Q: The target is an exonuclease domain-containing protein from Acinetobacter, possibly just one domain of it: MDMQIGLIFDTETNKLHGEIIEAAVLEVFILDGELRLLNAGHVFGRYKPSESICLGAMATHHIIDEDLENCPPASSFRFPSDLDTTYLIGHNIDYDIDAVKKTDYILPEKFHAICTLAMARRLWPTLETHTLSALAYHISHDRDATREHLKDAHSAITDCYTTFDLLKVIVEQQNIQTMDELAKFAESCRYPTHIFFGDFKGCAISDMETDDLVYLFAKTKDKFLKSSLENELEHRQQEHMFNSDQESLPF

The starting binder is a nanobody: QVQLVESGGALVQPGGSLRLSCAASGFTVSTSSMRWYRQAPGKEREWVAGIFPIRGLTSYEDSVKGRFTISRDDARNTVYLQMNSLKPEDTAVYYCAKRERRGGRGAILYWGQGTQVTVSS

Structure prediction before any mutation:
């Protein structure tokens, strides 16, 4: 059997869209429709950024500049050669991938970015929020145990385990048998069905007025949201053509 | 075969105007999502304007809104970008693009070769 290994990957950074100051992975695989740990987590350690940690980041992860004083530079981060980066998994994984791009390390060009935030938004679109901690409570069968685990939220390794718990539920509910199936499902989920920010937060794209779809298209820089908006606009054009008893003119 | 050929790029002074053209073949512009992108030196290619098949609705990136106008001539199968009140920050290679939906929810863009617009004093 060809066992496909996924890497749940998480980082902490010195500021929003900053440099890596802490990183961890979990190696995982799928067997009989169940997500399993290959081994205990791998903590890469901590890194010294080129700029100090901003207060917002510090308040989130509780790492201070003094903790990093004797750490290797953030630019020196790398995945060890024995880790296969073919399937990178994380909650908002693009954020962590972008942080790696600020280092001297070059990710192989072909990999699958598997985003648990995107999958959770697809599966539970009406939730108030899709933060990792909120989702941990959403899937929890034991809120006291969940609360205890989340005392260390925003440490890289703790967040990897929380992401594992979330992904385990997703894999089971979607009956996913392989990493390739997971990657395919995750890719489809990158194209949102609902709006999760701004004035239209909570709206299904299929329910929005056509002019509002065009307005959002102009405002967003997110290529997946642009595609979902355009797909809906194209769908409405095709529906309009099928109802061509009325010769509608664009006005 | 989808082909897009941009033309009309030039050197102009700030405050000037240009009209870019995108001659299309291998498909019908009026039934496609057509877009203009631009790429300044050292920057990523960014969306500028779009014209959608549904009702011919148009859309613009905030920094060009009110200055740029996308339009199409269905008889000539051509898309235009009228650029007024040009600024040095509009300097870029401008690309015409046609969106084509693939299976699932993704799409690809067919690109032209681009036309250089330079705005300098």
């Amino acid at each position: 059997m060809d066992m496909q290994i996924g890497l749940i990957f998480d980082t902490e950074t010195n500021k929003l869209h900053g440099e890596i100051i802490e990183a961890a992975v979990l190696e995982v695989f799928i067997l009989d429709g169940e997500l399993r740990l290959l081994n205990a987590g791998h903590v890469f350690g901590r890194y010294k950024p080129s700029e100090s940690i901003c207060l917002g980041a510090m308040a989130t992860h509780h790492i201070i500049d003094e903790d990093l004083e004797n750490c290797p530079p953030a630019s020196s981060f790398r995945f060890p050669s024995d880790l296969d980066t073919t399937y990178l998994i994380g909650h908002n994984i693009d954020y962590d991938i972008d942080a790696v791009k600020k280092t001297d390390y070059i990710l192989p060009e072909k990999f699958h970015a598997i985003c648990t935030l995107a999958m959770a938004r697809r599966l539970w679109p009406t939730l108030e929020t899709h933060t990792l901690s909120a989702l941990a409570y959403h899937i929890s069968h034991d809120r006291d145990a969940t609360r205890e685990h989340l005392k260390d939220a925003h440490s890289a390794i703790t967040d990897c385990y929380t992401t594992f718990d979330l992904l385990k539920v997703i894999v089971e509910q979607q009956n996913i048998q392989t990493m390739d199936e997971l990657a395919k499902f995750a890719e489809s989920c990158r194209y949102p069905t609902h709006i999760f920010f701004g004035d239209f937060k909570g709206c299904a794209i299929s329910d929005m007025e056509t002019d509002d779809l065009v307005y959002l298209f102009a405002k967003t820089k997110d290529k997946f949201l642009k595609s979902s908006l355009e797909n809906e606009l194209e769908h409405r054009q095709q529906e309009h053509m099928f109802n061509s008893d009325q010769e509608s003119l664009p006005f | 075969q989808v082909q897009l050929v941009e033309s009309g790029g030039a050197l102009v002074q700030p405050g000037g105007s240009l009209r870019l053209s995108c001659a299309a073949s291998g498909f019908t512009v009026s039934t496609s999502s057509m877009r203009w992108y631009r790429q300044a030196p050292g920057k990523e290619r960014e969306w500028v304007a779009g014209i959608f098949p549904i009702r011919g609705l148009t859309s613009y990136e905030d920094s060009v809104k009110g200055r740029f106008t996308i339009s199409r001539d269905d008889a000539r199968n051509t898309v235009y970008l009228q650029m007024n009140s040009l600024k040095p920050e509009d300097t870029a290679v401008y690309y015409c693009a046609k969106r084509e939906r693939r299976g699932g929810r993704g799409a690809i863009l067919y690109w032209g070769q681009g036309t250089q617009v330079t705005v300098s004093s």

How does it sit?

A: Mostly against target helices. The binder's Trp47, Phe52, Ile54 and Leu57 cover a hydrophobic patch that includes the target's Val214, Phe217 and Leu233, while CDR3 meets a polar stretch around Glu230 and Asn231. Residues cited up to 121 are the binder's, and higher numbers are the target's. All structures and binding outcomes here are computed, not measured.

Q: Judge the variant with Arg35 to Lys and Arg105 to Tyr: does predicted binding drop?

A: No, it climbs, and this becomes the template, the design that later variants build on. In CDR1, Lys35 keeps the salt bridge to the target's Glu230 but loses contact with Phe217. In CDR3, Arg105 lies near the target's positive Arg122, whereas Tyr105 is neutral, stays against Tyr191 and adds Ser188. Relief of charge repulsion may help, though this pair alone cannot assign the credit.

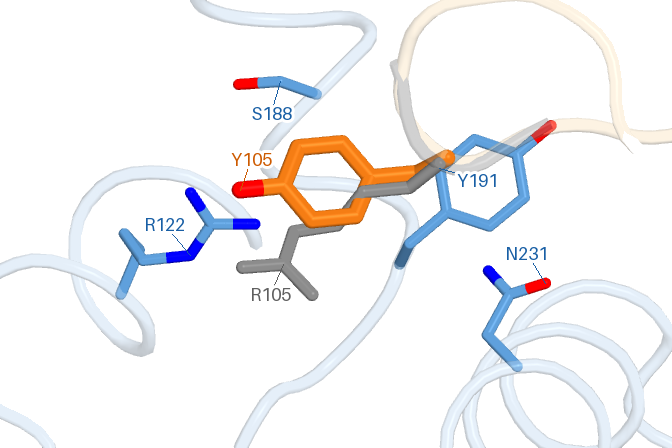
Arg105 to Tyr, with the old side chain gray, the new one orange, and the target's Arg122, Ser188, Tyr191 and Asn231 blue. In every panel, a dashed line is a polar contact in that particular model; the text follows the consensus of the predictions, so the two can differ.

Q: Would the Gly106 to Asp variant bind less well than the template?

A: Yes, less well, by prediction. This CDR3 glycine only grazes the target's Tyr191, and aspartate hydrogen-bonds to it. The contacts don't explain the decline, though the loop may need glycine's flexibility.

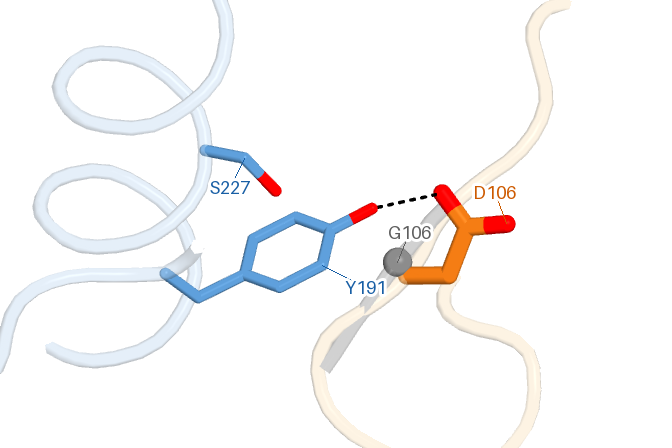
Gly106 to Asp, beside the target's Tyr191 and Ser227.

Q: Phe52 to Tyr: keep or toss?

A: Toss; predicted binding is far worse. Phe52, in CDR2, nestles among the target's Val214, Phe217, Glu230 and Leu233. The tyrosine variant cannot be placed reliably, perhaps because this largely nonpolar site has no room for a hydroxyl.

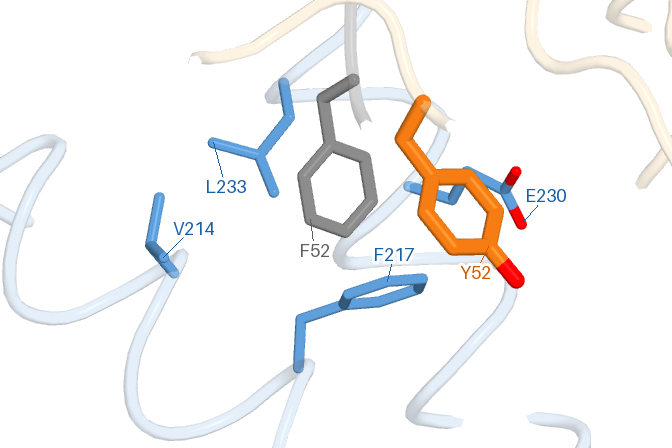
Phe52 to Tyr, among the target's Val214, Phe217, Glu230 and Leu233.

Q: Which way does affinity move with Lys35 to Asn plus Phe52 to Asn?

A: Sharply downward in the prediction, with no dependable binding arrangement. Asparagine can supply neither Lys35's charge for the target's Glu230 nor Phe52's broad hydrophobic face. Either loss, or both, could be responsible.

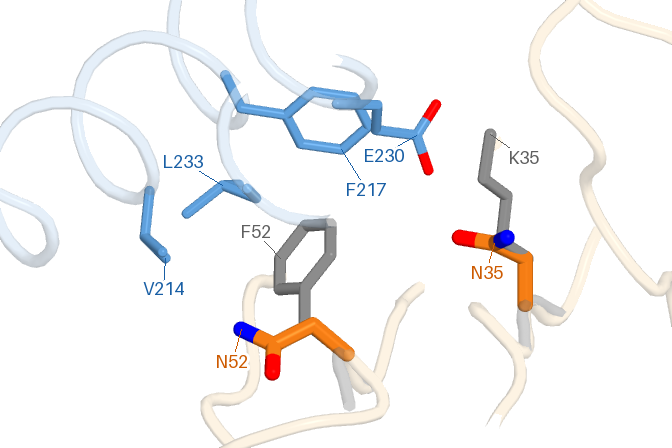
Phe52 to Asn and Lys35 to Asn, laid onto the template's pose near the target's Val214, Phe217, Glu230 and Leu233.

Q: Judge Arg55 to Ala: does binding drop?

A: Yes, it is predicted to drop steeply. Arg55, in CDR2, forms a salt bridge with the target's Asp211. Alanine is short and uncharged, and the variant finds no convincing position, which suggests that this charge pair helps anchor the loop.

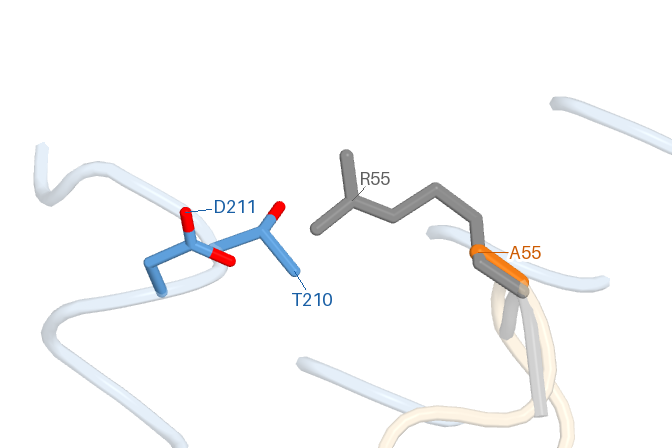
Arg55 to Ala, beside the target's Thr210 and Asp211.

Q: Would Arg99 to Ser bind less well than the template?

A: Yes, modelled binding weakens. Arg99, in CDR3, hydrogen-bonds to the target's Ser227 and Asn231 and forms salt bridges with Glu230 and Glu234. Serine manages only a hydrogen bond to Glu230, and the binder's Tyr105 loses its backbone bonds to Ser227 and Asn231. Serine seems too short to span this polar site.

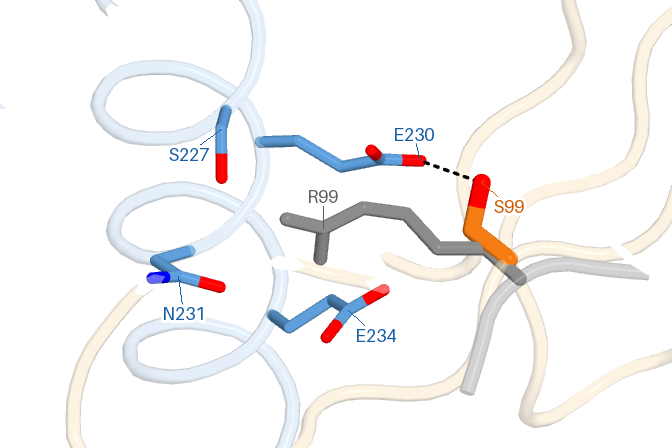
Arg99 to Ser, with the target's Ser227, Glu230, Asn231 and Glu234.

Q: Phe52 to Arg: keep or toss, binding-wise?

A: Toss; computed binding worsens greatly, and no trustworthy complex emerges. Arginine would bring a charge to where the ring meets the target's Val214, Phe217 and Leu233. Burying it probably costs more than nearby Glu230 could repay.

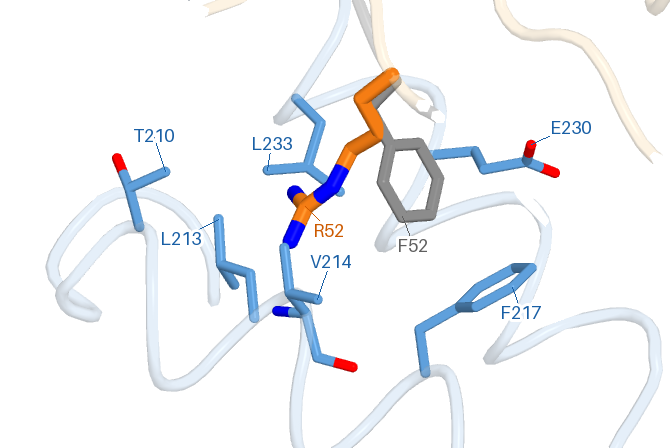
Arg in place of Phe52, laid onto the template's pose among target residues including Val214, Phe217, Glu230 and Leu233.

Q: Which direction does affinity take with Ser59 to Asn?

A: Downward, as modelled. Ser59, in CDR2, just brushes the target's Val214, Phe217 and Ala218. Asparagine bonds to the backbone of Val214 and rests on Ala218, but the binder's Trp47 loses Phe217 and Ala218, and its Asp62 loses a salt bridge to Lys219. The larger side chain appears to gain contacts at its neighbours' expense.

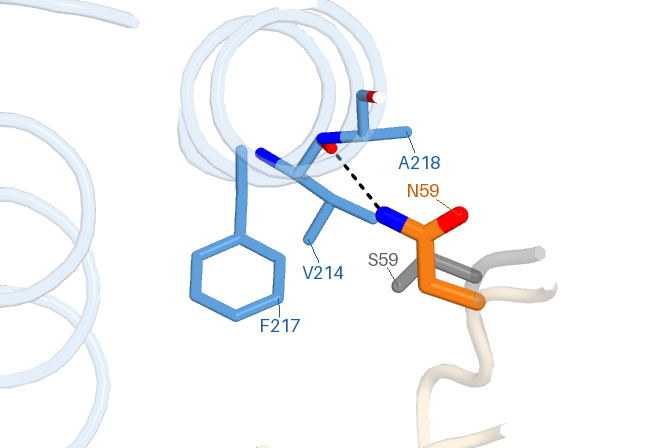
Ser59 to Asn, beside the target's Val214, Phe217 and Ala218.

Q: Judge Tyr105 to Arg: does binding fall?

A: Yes, predicted binding falls. Arginine keeps the backbone bonds and the contact with the target's Tyr191, but loses Ser188 and again lies near Arg122. Since Lys35 stays, this mutation isolates position 105: tyrosine is favored over arginine, plausibly because it avoids repulsion.

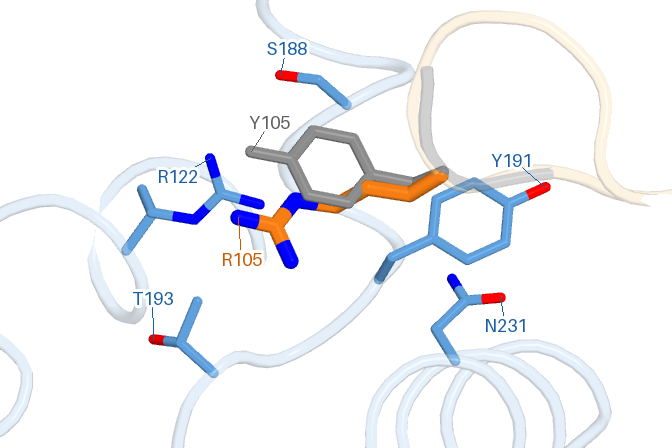
Tyr105 to Arg, with the target's Arg122, Ser188, Tyr191, Thr193 and Asn231.

Q: Would the Arg99 to Ile variant bind less well?

A: Yes, far less well by prediction, and its placement is uncertain. Isoleucine's branched, nonpolar side chain cannot replace arginine's bonds to the target's Ser227, Glu230, Asn231 and Glu234, so it probably leaves polar groups without partners.

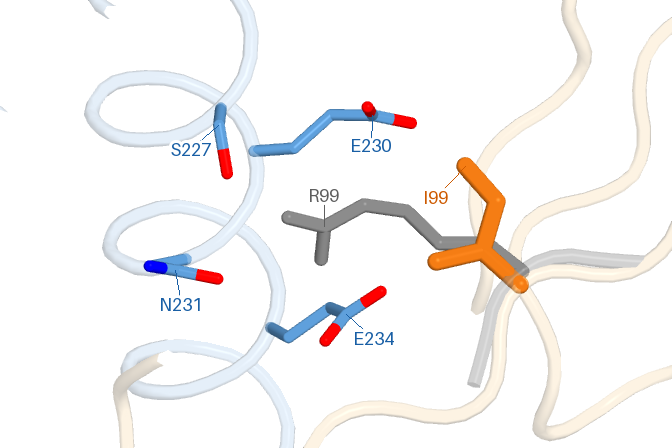
Arg99 to Ile, laid onto the template's pose by the target's Ser227, Glu230, Asn231 and Glu234.

Q: Ser59 to Phe with Arg101 to His: keep or toss?

A: Toss; expected binding is much poorer, with no reliable fit to inspect. Phenylalanine may crowd the place where serine skims the target helix, while histidine may alter Arg101's contact with the target's Asn231. The two effects cannot be separated.

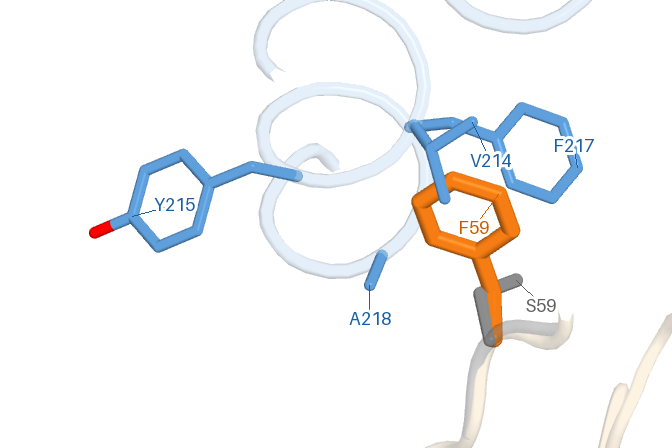
Ser59 to Phe, laid onto the template's pose near the target's Val214, Tyr215, Phe217 and Ala218.

Q: Where does affinity go with Ser33 to Lys?

A: Far downward, in the prediction. Ser33, in CDR1, hydrogen-bonds to the target's Glu234. Lysine might seem suited to that acidic neighbourhood, yet the variant has no credible docked position. Its long side chain probably lacks room.

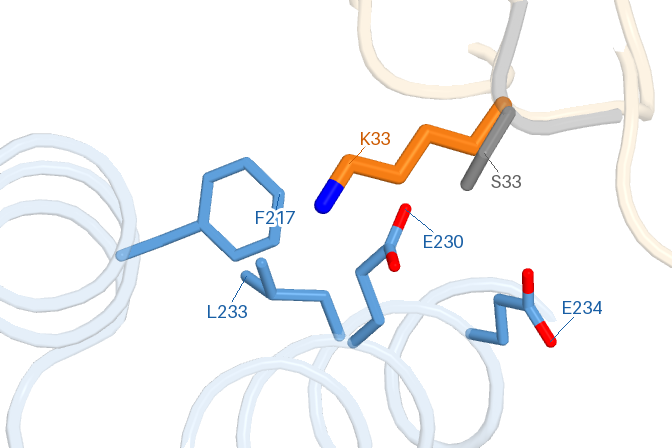
Ser33 to Lys, laid onto the template's pose near the target's Phe217, Glu230, Leu233 and Glu234.

Q: Judge Tyr105 to Phe: does binding drop?

A: No, predicted binding holds about steady, and the template keeps tyrosine. Phenylalanine lies against the target's Ser188 and Tyr191 just as tyrosine does, with the same backbone bonds to Ser227 and Asn231. The hydroxyl appears dispensable.

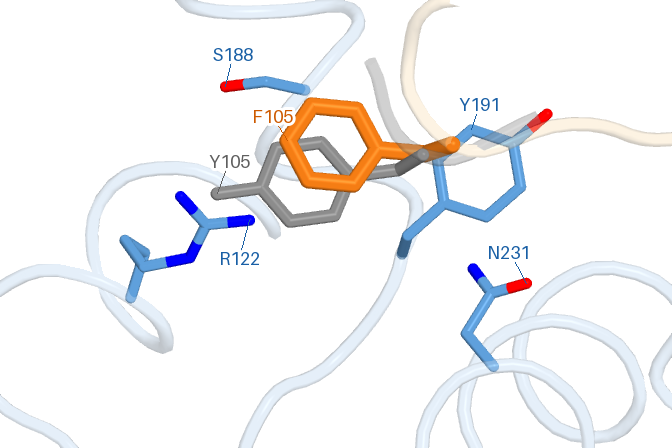
Tyr105 to Phe, with the target's Arg122, Ser188, Tyr191 and Asn231.

Q: Would Pro53 to Gly bind less well than the template?

A: Yes, much less well, as computed. Pro53 rests on the target's Gln237, which glycine hardly reaches. Despite some new contacts elsewhere, the binder's Phe52 loses Val214, and its Ile54 loses Thr210 and Leu233. Proline's rigidity likely holds CDR2 in shape over the hydrophobic patch.

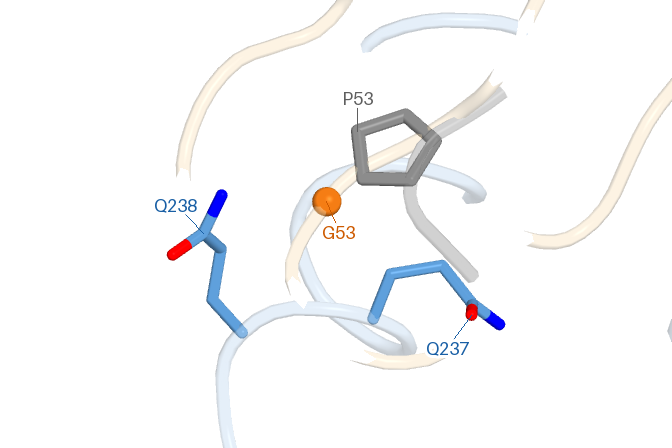
Pro53 to Gly, beside the target's Gln237 and Gln238.

Q: Arg99 to His: keep or toss?

A: Keep; predicted binding improves, and this becomes the template. Histidine gives up arginine's salt bridges but sits against the target's Ser227 and Glu230 and hydrogen-bonds to Glu230 and Asn231. The binder's Ser33 and Lys35 gain packing with Glu230 as Phe52 loses it, and Tyr105 loses Tyr191 and its backbone bond to Ser227. A compact polar ring may fit more snugly while still reaching across the site.

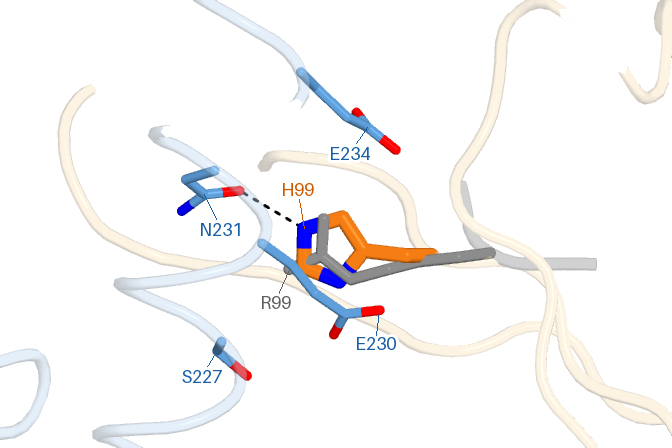
Arg99 to His, with the target's Ser227, Glu230, Asn231 and Glu234.

Q: Which design ranks best overall?

A: The one carrying Arg35 to Lys, Arg99 to His and Arg105 to Tyr: QVQLVESGGALVQPGGSLRLSCAASGFTVSTSSMKWYRQAPGKEREWVAGIFPIRGLTSYEDSVKGRFTISRDDARNTVYLQMNSLKPEDTAVYYCAKHERRGGYGAILYWGQGTQVTVSS

It is predicted to bind far better than the start, with moderate confidence in the modelled interface. Here its Tyr105 lies against the target's Arg122 and Thr193.

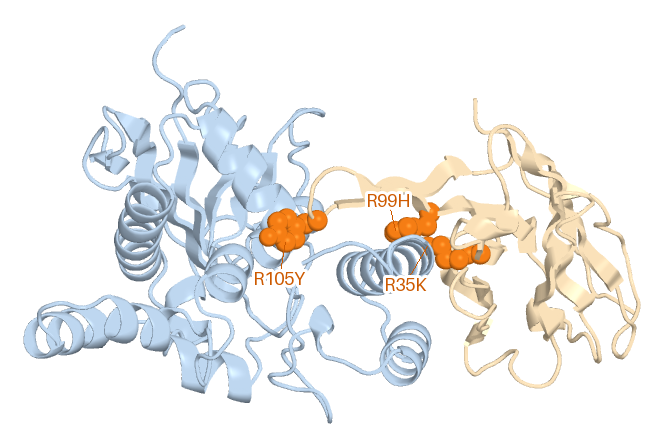
The whole final complex, with the target pale blue, the binder pale orange, and side chains that differ from the start as orange spheres.

Q: What does this target want from a binder?

A: The predictions favor a hydrophobic centre with polar partners around it. Phenylalanine at 52, flanked by Trp47, Ile54 and Leu57, covers the target's nonpolar patch, with proline at 53 apparently bracing the loop and arginine at 55 pairing with Asp211. Around the target's Glu230, they favor small serine at 33 and a hydrogen-bonding side chain with some reach at 99, histidine doing best of those tried. Lys35 supplies a salt bridge there, though its own contribution is not isolated. Near the target's Arg122, a neutral aromatic ring, tyrosine or phenylalanine, suits position 105.

They disfavor polar or charged replacements at 52, glycine at 53, alanine at 55, serine or isoleucine at 99, and arginine at 105. The larger side chains tried at 33, 59 and 106 also fare worse, even where they add a hydrogen bond.